The target is small ribosomal subunit protein uS17.

Target sequence: MTDKIRTLQGRVVSDKMEKSIVVAIERFVKHPIYGKFIKRTTKMHVHDENNECGIGDVVEIRECRPLSKTKSWTLVRVVEKAVL

Starting minibinder sequence: SDYFIERVRNLLEDLSREKLEEFRDILREAFRRAERDPKRAVDIYGRAIEEASRRLGLSEEQLGNIFYQIYKRERNYYKALSIVEELIAQQ

In silico complex, binder last:
Amino acid sequence: MTDKIRTLQGRVVSDKMEKSIVVAIERFVKHPIYGKFIKRTTKMHVHDENNECGIGDVVEIRECRPLSKTKSWTLVRVVEKAVL
Amino acid sequence: SDYFIERVRNLLEDLSREKLEEFRDILREAFRRAERDPKRAVDIYGRAIEEASRRLGLSEEQLGNIFYQIYKRERNYYKALSIVEELIAQQ
């Protein structure tokens, strides 16, 4: 049995709430109707337990059990900090 | 440590040498074709994702995010290729 953790990478676009960030995930996804791949940006509400992220940071996230109505992703690590 | 490299390694580490070589071929062809024809890059990478998923059993969701990162930054292509070669050498 494989226990690999499935993660996605994106950029923080909002950090206005305590322990919460919004991450823009860019990826190639298959269009559900046309069946061809398209570029897609999805904004994810992500738990940031330690408030370590700022806007522009590149982060890695993973799916988790829902922490709230809109938050079912959590921060795995900060990949790159934005330079101010 | 380089987190993109870790993500690629986690994706590929359970593949046989034969499947790693197939992934390498798919990746190199997609990168080459996308460089030659940037207007069709989305289609080219999409076909590569579909082929890799179907033939090698890899997650389309992870492939879509990883290949988008390669599309966005050429250096990620070379990182991914480096990991594939490393894994092949370990077989």
């Amino acid at each position: 049995m494989t226990d690999k953790i499935r993660t996605l990478q994106g950029r923080v676009v909002s950090d206005k709430m305590e322990k919460s960030i919004v991450v823009a995930i860019e990826r190639f996804v298959k269009h559900p109707i046309y069946g061809k791949f398209i570029k897609r940006t999805t904004k994810m509400h992500v738990h940031d337990e330690n408030n370590e992220c700022g806007i522009g940071d590149v982060v890695e996230i993973r799916e988790c059990r829902p922490l709230s109505k809109t938050k079912s992703w959590t921060l795995v690590r900060v990949v790159e900090k934005a330079v101010l | 440590s380089d987190y993109f490299i870790e993500r690629v390694r986690n994706l590929l580490e359970d593949l046989s040498r034969e499947k790693l070589e197939e992934f390498r071929d798919i990746l190199r062809e997609a990168f080459r074709r996308a460089e030659r024809d940037p207007k069709r890059a989305v289609d080219i990478y999409g076909r590569a994702i579909e082929e890799a998923s179907r033939r090698l059993g890899l997650s389309e969701e992870q492939l879509g995010n990883i290949f988008y990162q390669i599309y966005k930054r050429e250096r990620n292509y070379y990182k991914a290729l480096s990991i594939v070669e490393e894994l092949i050498a370990q077989q």

All structures and outcomes described here are model predictions, and none comes from an experiment.

## Variant 1: L11R/E13R/E61Y/Y68F

What happens when helix 1 takes L11R/E13R and helix 4 takes E61Y/Y68F? The variant comes out far behind the starting design in the prediction, so the start remains the parent.

In the parent, L11 grazes target K4 and E13 rests against it. Binder E61 forms a salt bridge with target R27, and Y68 lies across target E26, R27, F28 and K39. The variant has no reliable pose. Adding positive charge near basic target residues may hurt, but no mutation can be singled out.

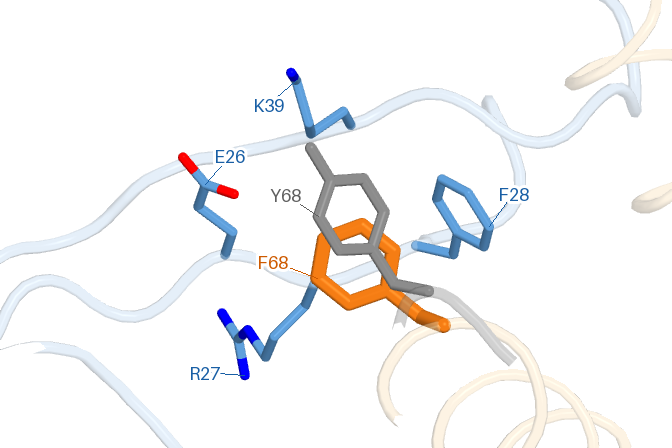
Binder Y68F, with the old side chain in gray, the new one in orange, and target E26, R27, F28 and K39 in blue. Each close-up shows one of several predicted models, with close polar atoms joined by dashes; a bond that most other predictions lack is treated as absent in the text.

## Variant 2: V42D/E50I/E61Q/K72N

How does V42D/E50I/E61Q/K72N, spread over helices 3 and 4, compare? Its predicted affinity is much lower.

The parent's E50, E61 and K72 pair with the opposite charges of target K30, R27 and E26, respectively, and their replacements are neutral. V42D also puts a charge where valine meets target F28, I38 and K39. Any of these could contribute, and the model cannot place the variant with confidence.

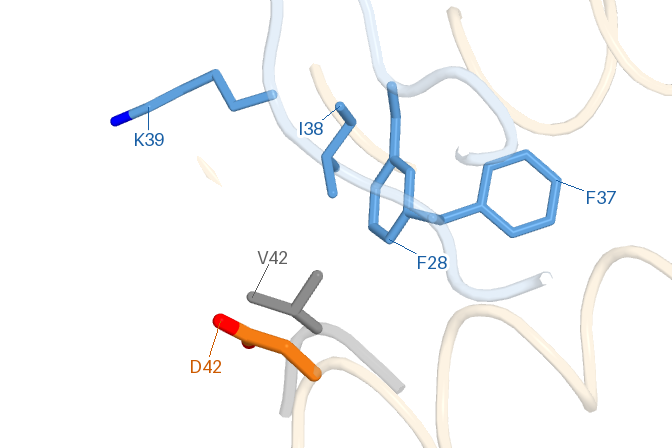
Binder V42D beside target F28, F37, I38 and K39.

## Variant 3: L11D

Does helix 1 benefit from L11D? No, the calculation disfavors it.

Binder L11 only brushes target K4, and the aspartate's contacts are uncertain, so the interface explains little. Leucine may instead support the binder's own helix, which aspartate would do poorly.

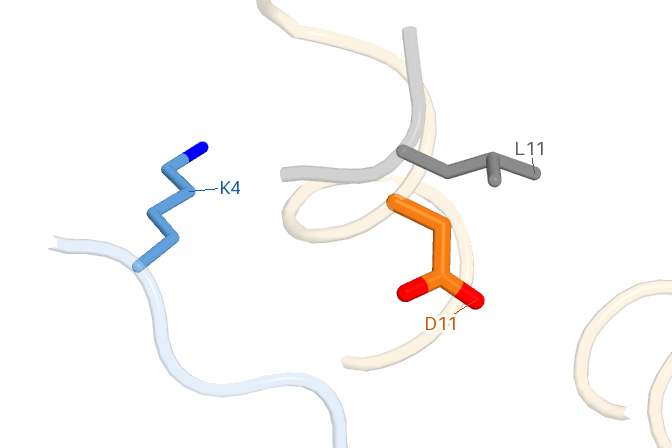
Binder L11D near target K4.

## Variant 4: Q69L

What does the hydrophobic mutation Q69L do in helix 4? It underperforms in silico.

The parent's Q69 sits against target Q9, while the variant yields no dependable pose. Leucine has similar bulk but no amide, which may make it a poorer neighbor for a polar side chain.

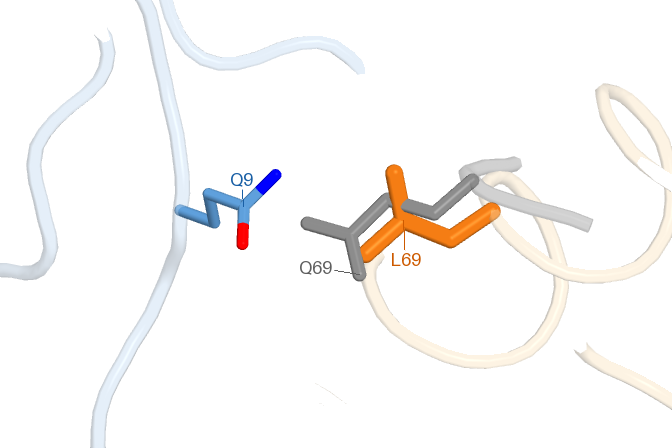
Binder Q69L next to target Q9.

## Variant 5: Y71E

Can an acid replace a ring in helix 4, as in Y71E? Predicted affinity is about unchanged, and the parent is kept.

Binder Y71 touches target F28 and K39. Glutamate still reaches F28 and forms a salt bridge with K39. Nearby, target E26 gains a hydrogen bond from binder Y68 and loses its salt bridge with binder K72, so the changes may cancel.

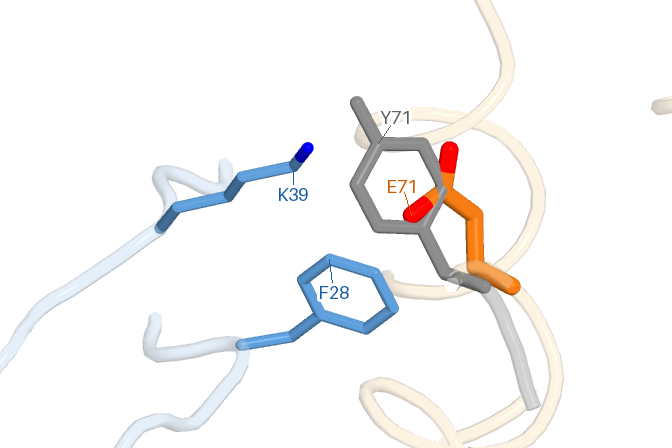
Binder Y71E with target F28 and K39.

## Variant 6: Q69K

How does a positive charge fare in helix 4, with Q69K? It comes out behind in the prediction.

The model cannot say what replaces the contact between binder Q69 and target Q9. Since both leucine and lysine fall short, the site may prefer a neutral amide that can donate and accept hydrogen bonds.

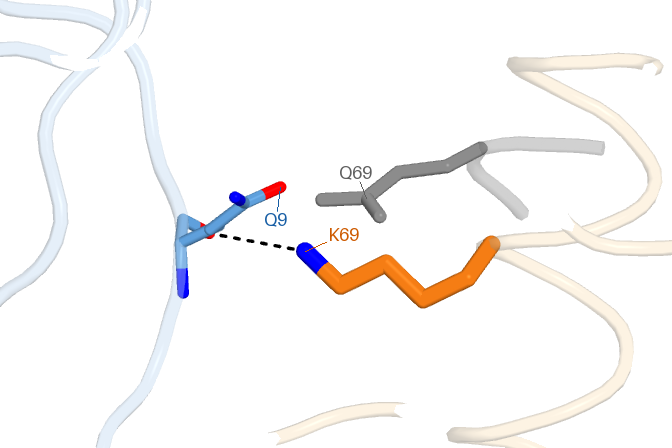
Binder Q69K next to target Q9.

## Variant 7: Q62Y

Does the aromatic mutation Q62Y suit the early part of helix 4? By the model, this variant is less likely to bind.

Binder Q62 lies against target R6. Tyrosine can stack on arginine, but no trustworthy pose emerges here. Its rigid ring may fit less easily than a flexible glutamine.

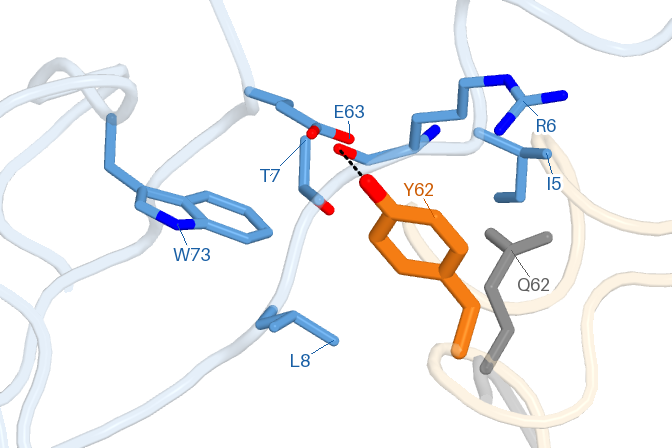
Binder Q62Y with target residues including I5, R6, T7 and L8.

## Variant 8: E6Y

What follows from E6Y in helix 1? Predicted affinity drops.

The parent's E6 forms a salt bridge with target R77. The tyrosine's placement is unresolved, but a neutral side chain cannot keep that charge pairing, which plausibly explains the loss.

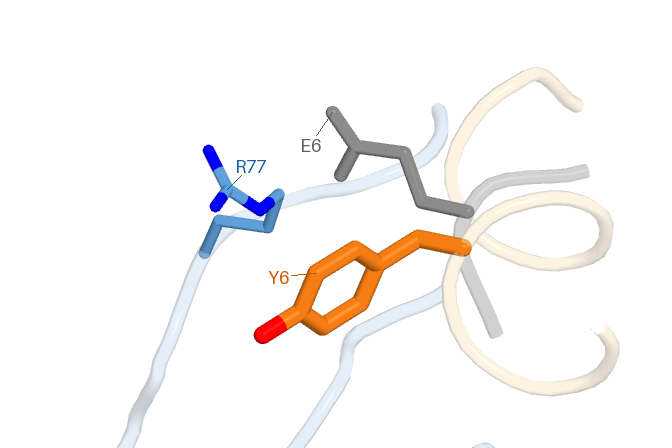
Binder E6Y beside target R77.

## Variant 9: V42F/Y68M/Q69D/R73H

Where does V42F/Y68M/Q69D/R73H stand, with mutations in helix 3, helix 4 and the following loop? It is disfavored by the calculation.

In the parent, V42 and Y68 both contact target F28 and K39, Q69 meets target Q9, and R73 pairs with target E80. The variant cannot be positioned reliably. Reshaped packing or a weaker charge pair could be responsible, but the effects cannot be separated.

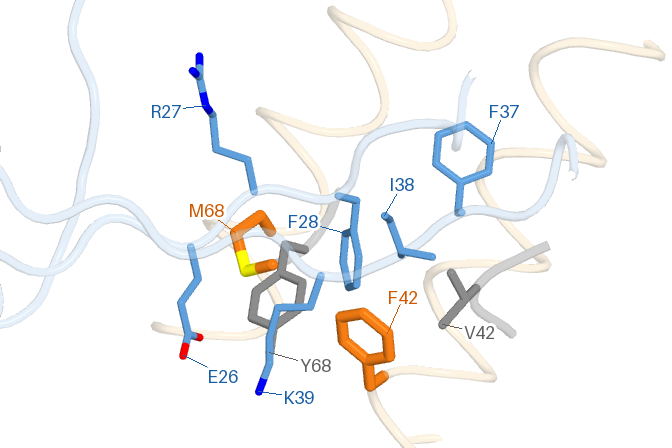
Binder Y68M and V42F among target E26, R27, F28, F37, I38 and K39.

## Variant 10: R7N

Is a shorter, neutral side chain useful in helix 1, as in R7N? The variant underperforms the parent in silico.

Binder R7 hydrogen bonds to the backbone of target T7 and lies along target L8 and E60. Asparagine may be too short to cover that surface, though there is no firm pose to confirm it.

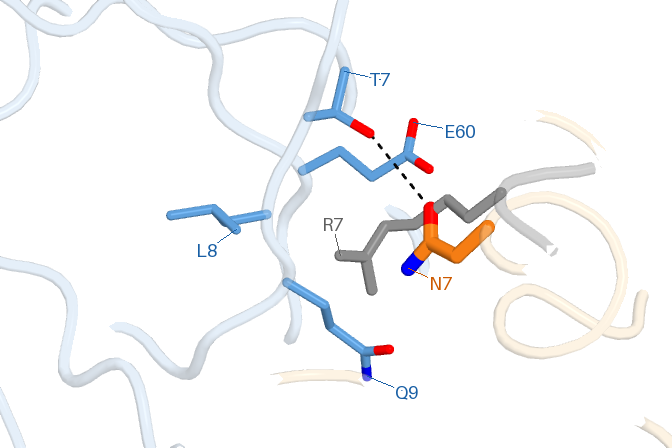
Binder R7N with target T7, L8, Q9 and E60.

## Variant 11: R7F

What about an aromatic ring at the same position, R7F? It comes out ahead in the prediction and becomes the parent.

Binder F7 gives up arginine's hydrogen bond to target T7 and its contact with target E60, and settles against target T7, L8 and Q9. Hydrogen bonds appear around it: from the backbone of binder Y3 and from Q69 to target Q9, and from binder Q62 to the backbone of target T7. Taken with R7N, this suggests that covering the target strand matters more here than carrying a charge.

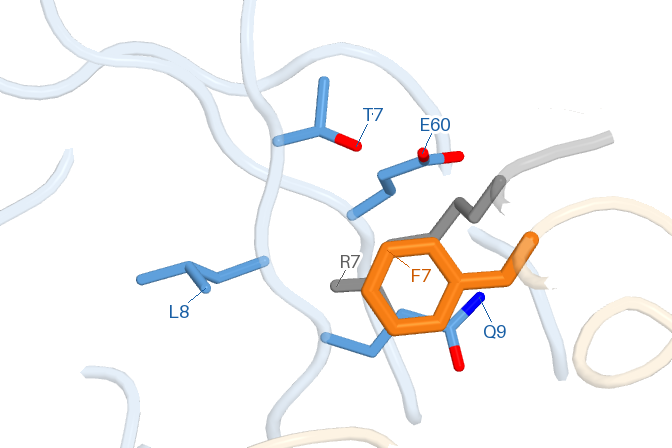
Binder R7F with target T7, L8, Q9 and E60.

## Variant 12: F67I

With R7F carried forward, how does F67I in helix 4 perform? Its predicted affinity is lower.

Both side chains touch target F28. Elsewhere, binder Y3 loses its backbone hydrogen bond to target Q9 and I49 leaves target F37, while binder D43 and R47 gain contacts with F37. This mixed exchange gives no clear explanation, though the smaller, branched isoleucine may shift how the helices sit.

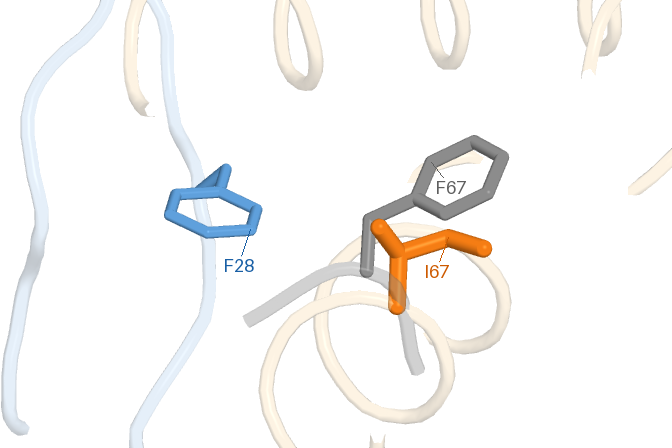
Binder F67I against target F28.

## Variant 13: E13D/I49V/S59D/E61D

What is the effect of E13D/I49V/S59D/E61D, which alters helices 1, 3 and 4 and the loop before helix 4? It outperforms the parent in silico, and all four mutations are carried forward.

Binder E13 and S59 only skim target K4 and R6, respectively, whereas D13 and D59 form salt bridges with them. Binder D61 loses contact with target L8 but keeps the bridge to R27 and adds R6. Binder V49 retains target F28 and loses F37.

Matching acids to these basic residues seems to outweigh the costs, which include lost hydrogen bonds to the backbone of target E26 and F28, and binder R47 approaching the like charge of target K30. This variant alone cannot assign the credit.

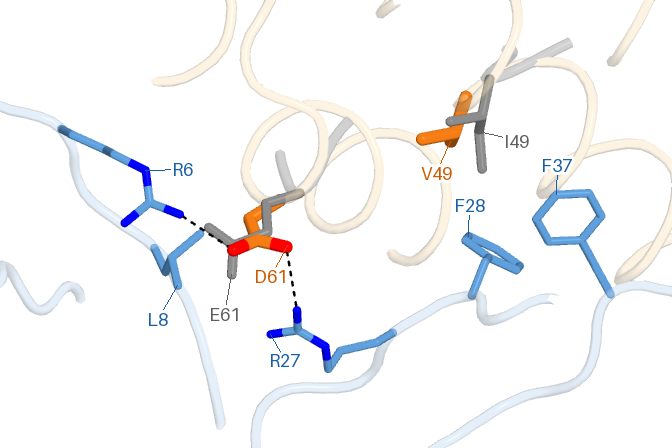
Binder E61D and I49V with target R6, L8, R27, F28 and F37.

## Variant 14: D59S

What if D59S alone restores the loop's serine? The model rates this variant less likely to bind, so D59 stays.

Serine still touches target R6 but cannot form the salt bridge. Binder G64 and N65 regain their hydrogen bonds to the target backbone, apparently without making up the difference. The reversal suggests that the charge at position 59 contributes in its own right.

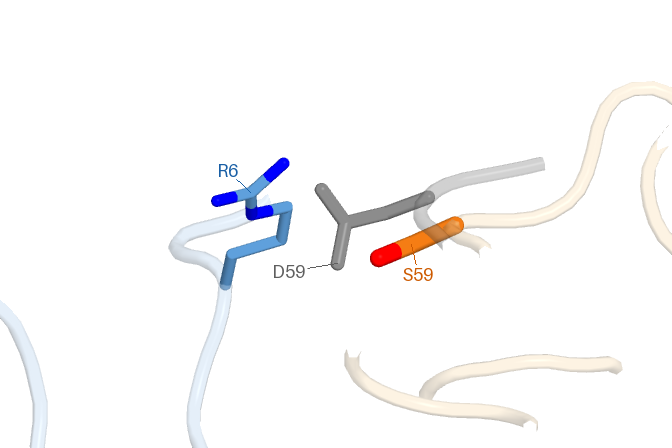
Binder D59S beside target R6.

## Variant 15: Y3Q

How does Y3Q, near the start of helix 1, compare with the parent? It falls behind in the prediction.

Binder Y3 rests on target R77 and V79, and its backbone hydrogen bonds to target Q9. Glutamine keeps only the V79 contact. The broad ring probably helps seat this end of the helix.

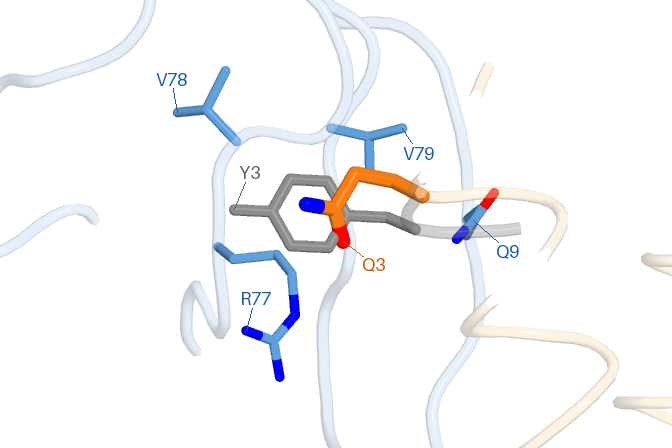
Binder Y3Q with target Q9, R77, V78 and V79.

## Variant 16: G64N

What comes of adding a side chain in helix 4 through G64N? Predicted affinity is higher, and this variant becomes the parent.

Binder G64 scarcely reaches target F28. Asparagine hydrogen bonds to the backbone of target E26 and F28 and lies against R27. Its amide appears well suited to the exposed backbone groups of this strand. Binder D61 also gains contact with target L8, and Y71 with target F28 and K39, while Q62 loses its packing against target R6.

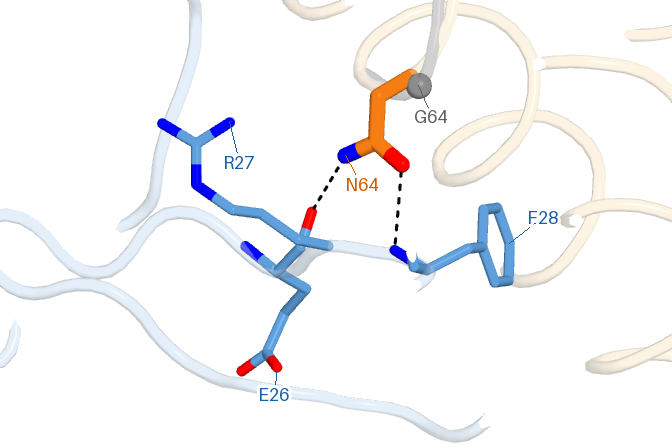
Binder G64N alongside target E26, R27 and F28.

## Variant 17: D61I

Does helix 4 accept a hydrophobic residue through D61I? The calculation disfavors the mutation.

Binder D61 forms salt bridges with target R6 and R27 and touches L8, whereas isoleucine merely leans on R6. Binder N64 also loses its hydrogen bond to the backbone of target E26. A position flanked by arginines probably needs an acid more than extra nonpolar surface.

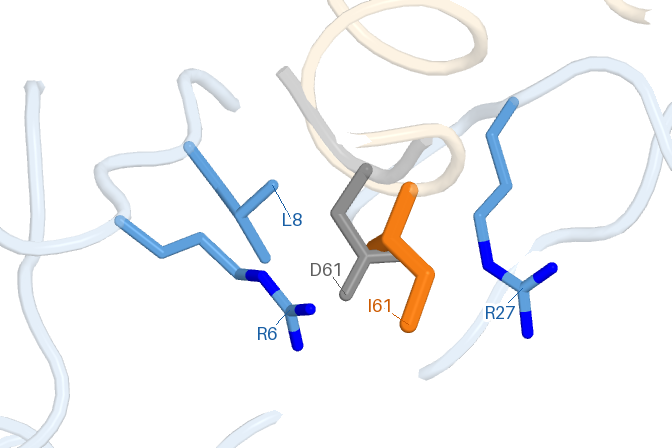
Binder D61I with target R6, L8 and R27.

## Variant 18: N10D/Q62E/N65Q/R73K

How do the exchanges between similar side chains in N10D/Q62E/N65Q/R73K add up? The variant underperforms by a wide margin in silico, and the parent is kept.

Binder D10 in helix 1 and Q65 in helix 4 preserve the hydrogen bonds to target K4 and Q9, respectively. Binder E62, however, loses the bond to the backbone of target T7, and K73 in the loop fails to keep arginine's salt bridge with target E80. Hydrogen bonds from binder N64 to target E26 and from Q69 to target Q9 also disappear, although binder E6 gains a salt bridge with target R77. The losses may accumulate, but no single mutation is isolated.

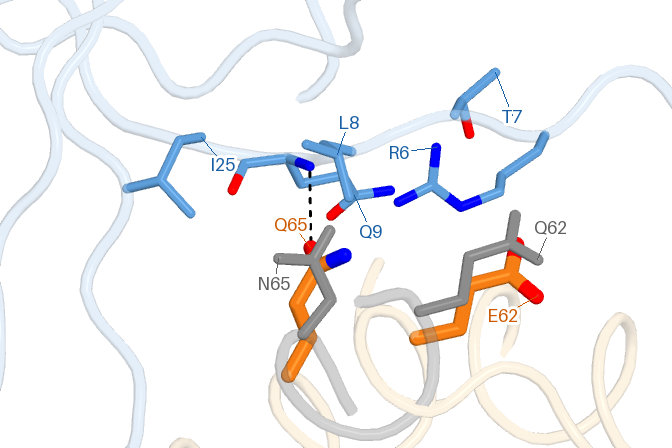
Binder N65Q and Q62E with target R6, T7, L8, Q9 and I25.

## The best design and what the target wants

The best design overall is variant 16, which carries R7F/E13D/I49V/S59D/E61D/G64N. It comes out far ahead of the start in the prediction, and its interface is modelled with confidence.

Final sequence: SDYFIEFVRNLLDDLSREKLEEFRDILREAFRRAERDPKRAVDIYGRAVEEASRRLGLDEDQLNNIFYQIYKRERNYYKALSIVEELIAQQ

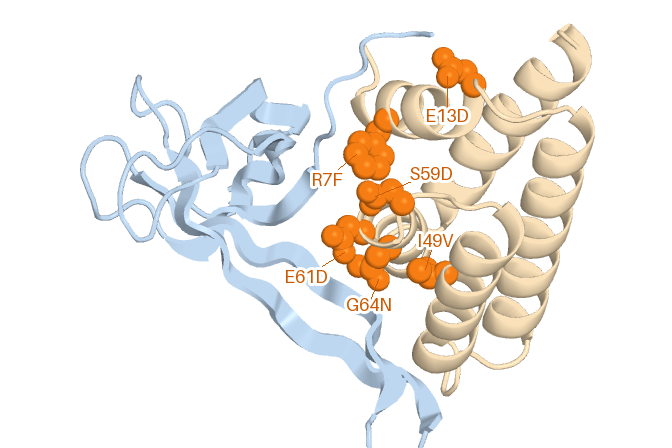
The whole final complex, with the target in pale blue, the binder in pale orange, and side chains that differ from the start as orange spheres.

The predictions favor acids facing the target's basic residues. The clearest cases are binder D59 at target R6 and binder D61 between target R6 and R27. Binder D13 and D14 pair with target K4, E50 with target K30, and, with the charges reversed, R73 with target E80, although none of these is tested alone.

Along the target's strands, the predictions favor aromatic rings for packing and neutral amides for hydrogen bonds. Binder Y3 covers target R77 and V79, and F7 lies on target Q9. Binder N64 engages the backbone of target E26 and F28, Q62 that of target T7, and N65 and Q69 bond to target Q9. Target F28 is surrounded by binder V42, Y45, Y68 and Y71, with glutamate tolerated at 71 in the starting design.

The calculations argue against removing the acids at binder positions 6, 59 and 61, shrinking the side chains at 3, 7 and 67, replacing the glutamines at 62 and 69, or putting aspartate in place of L11.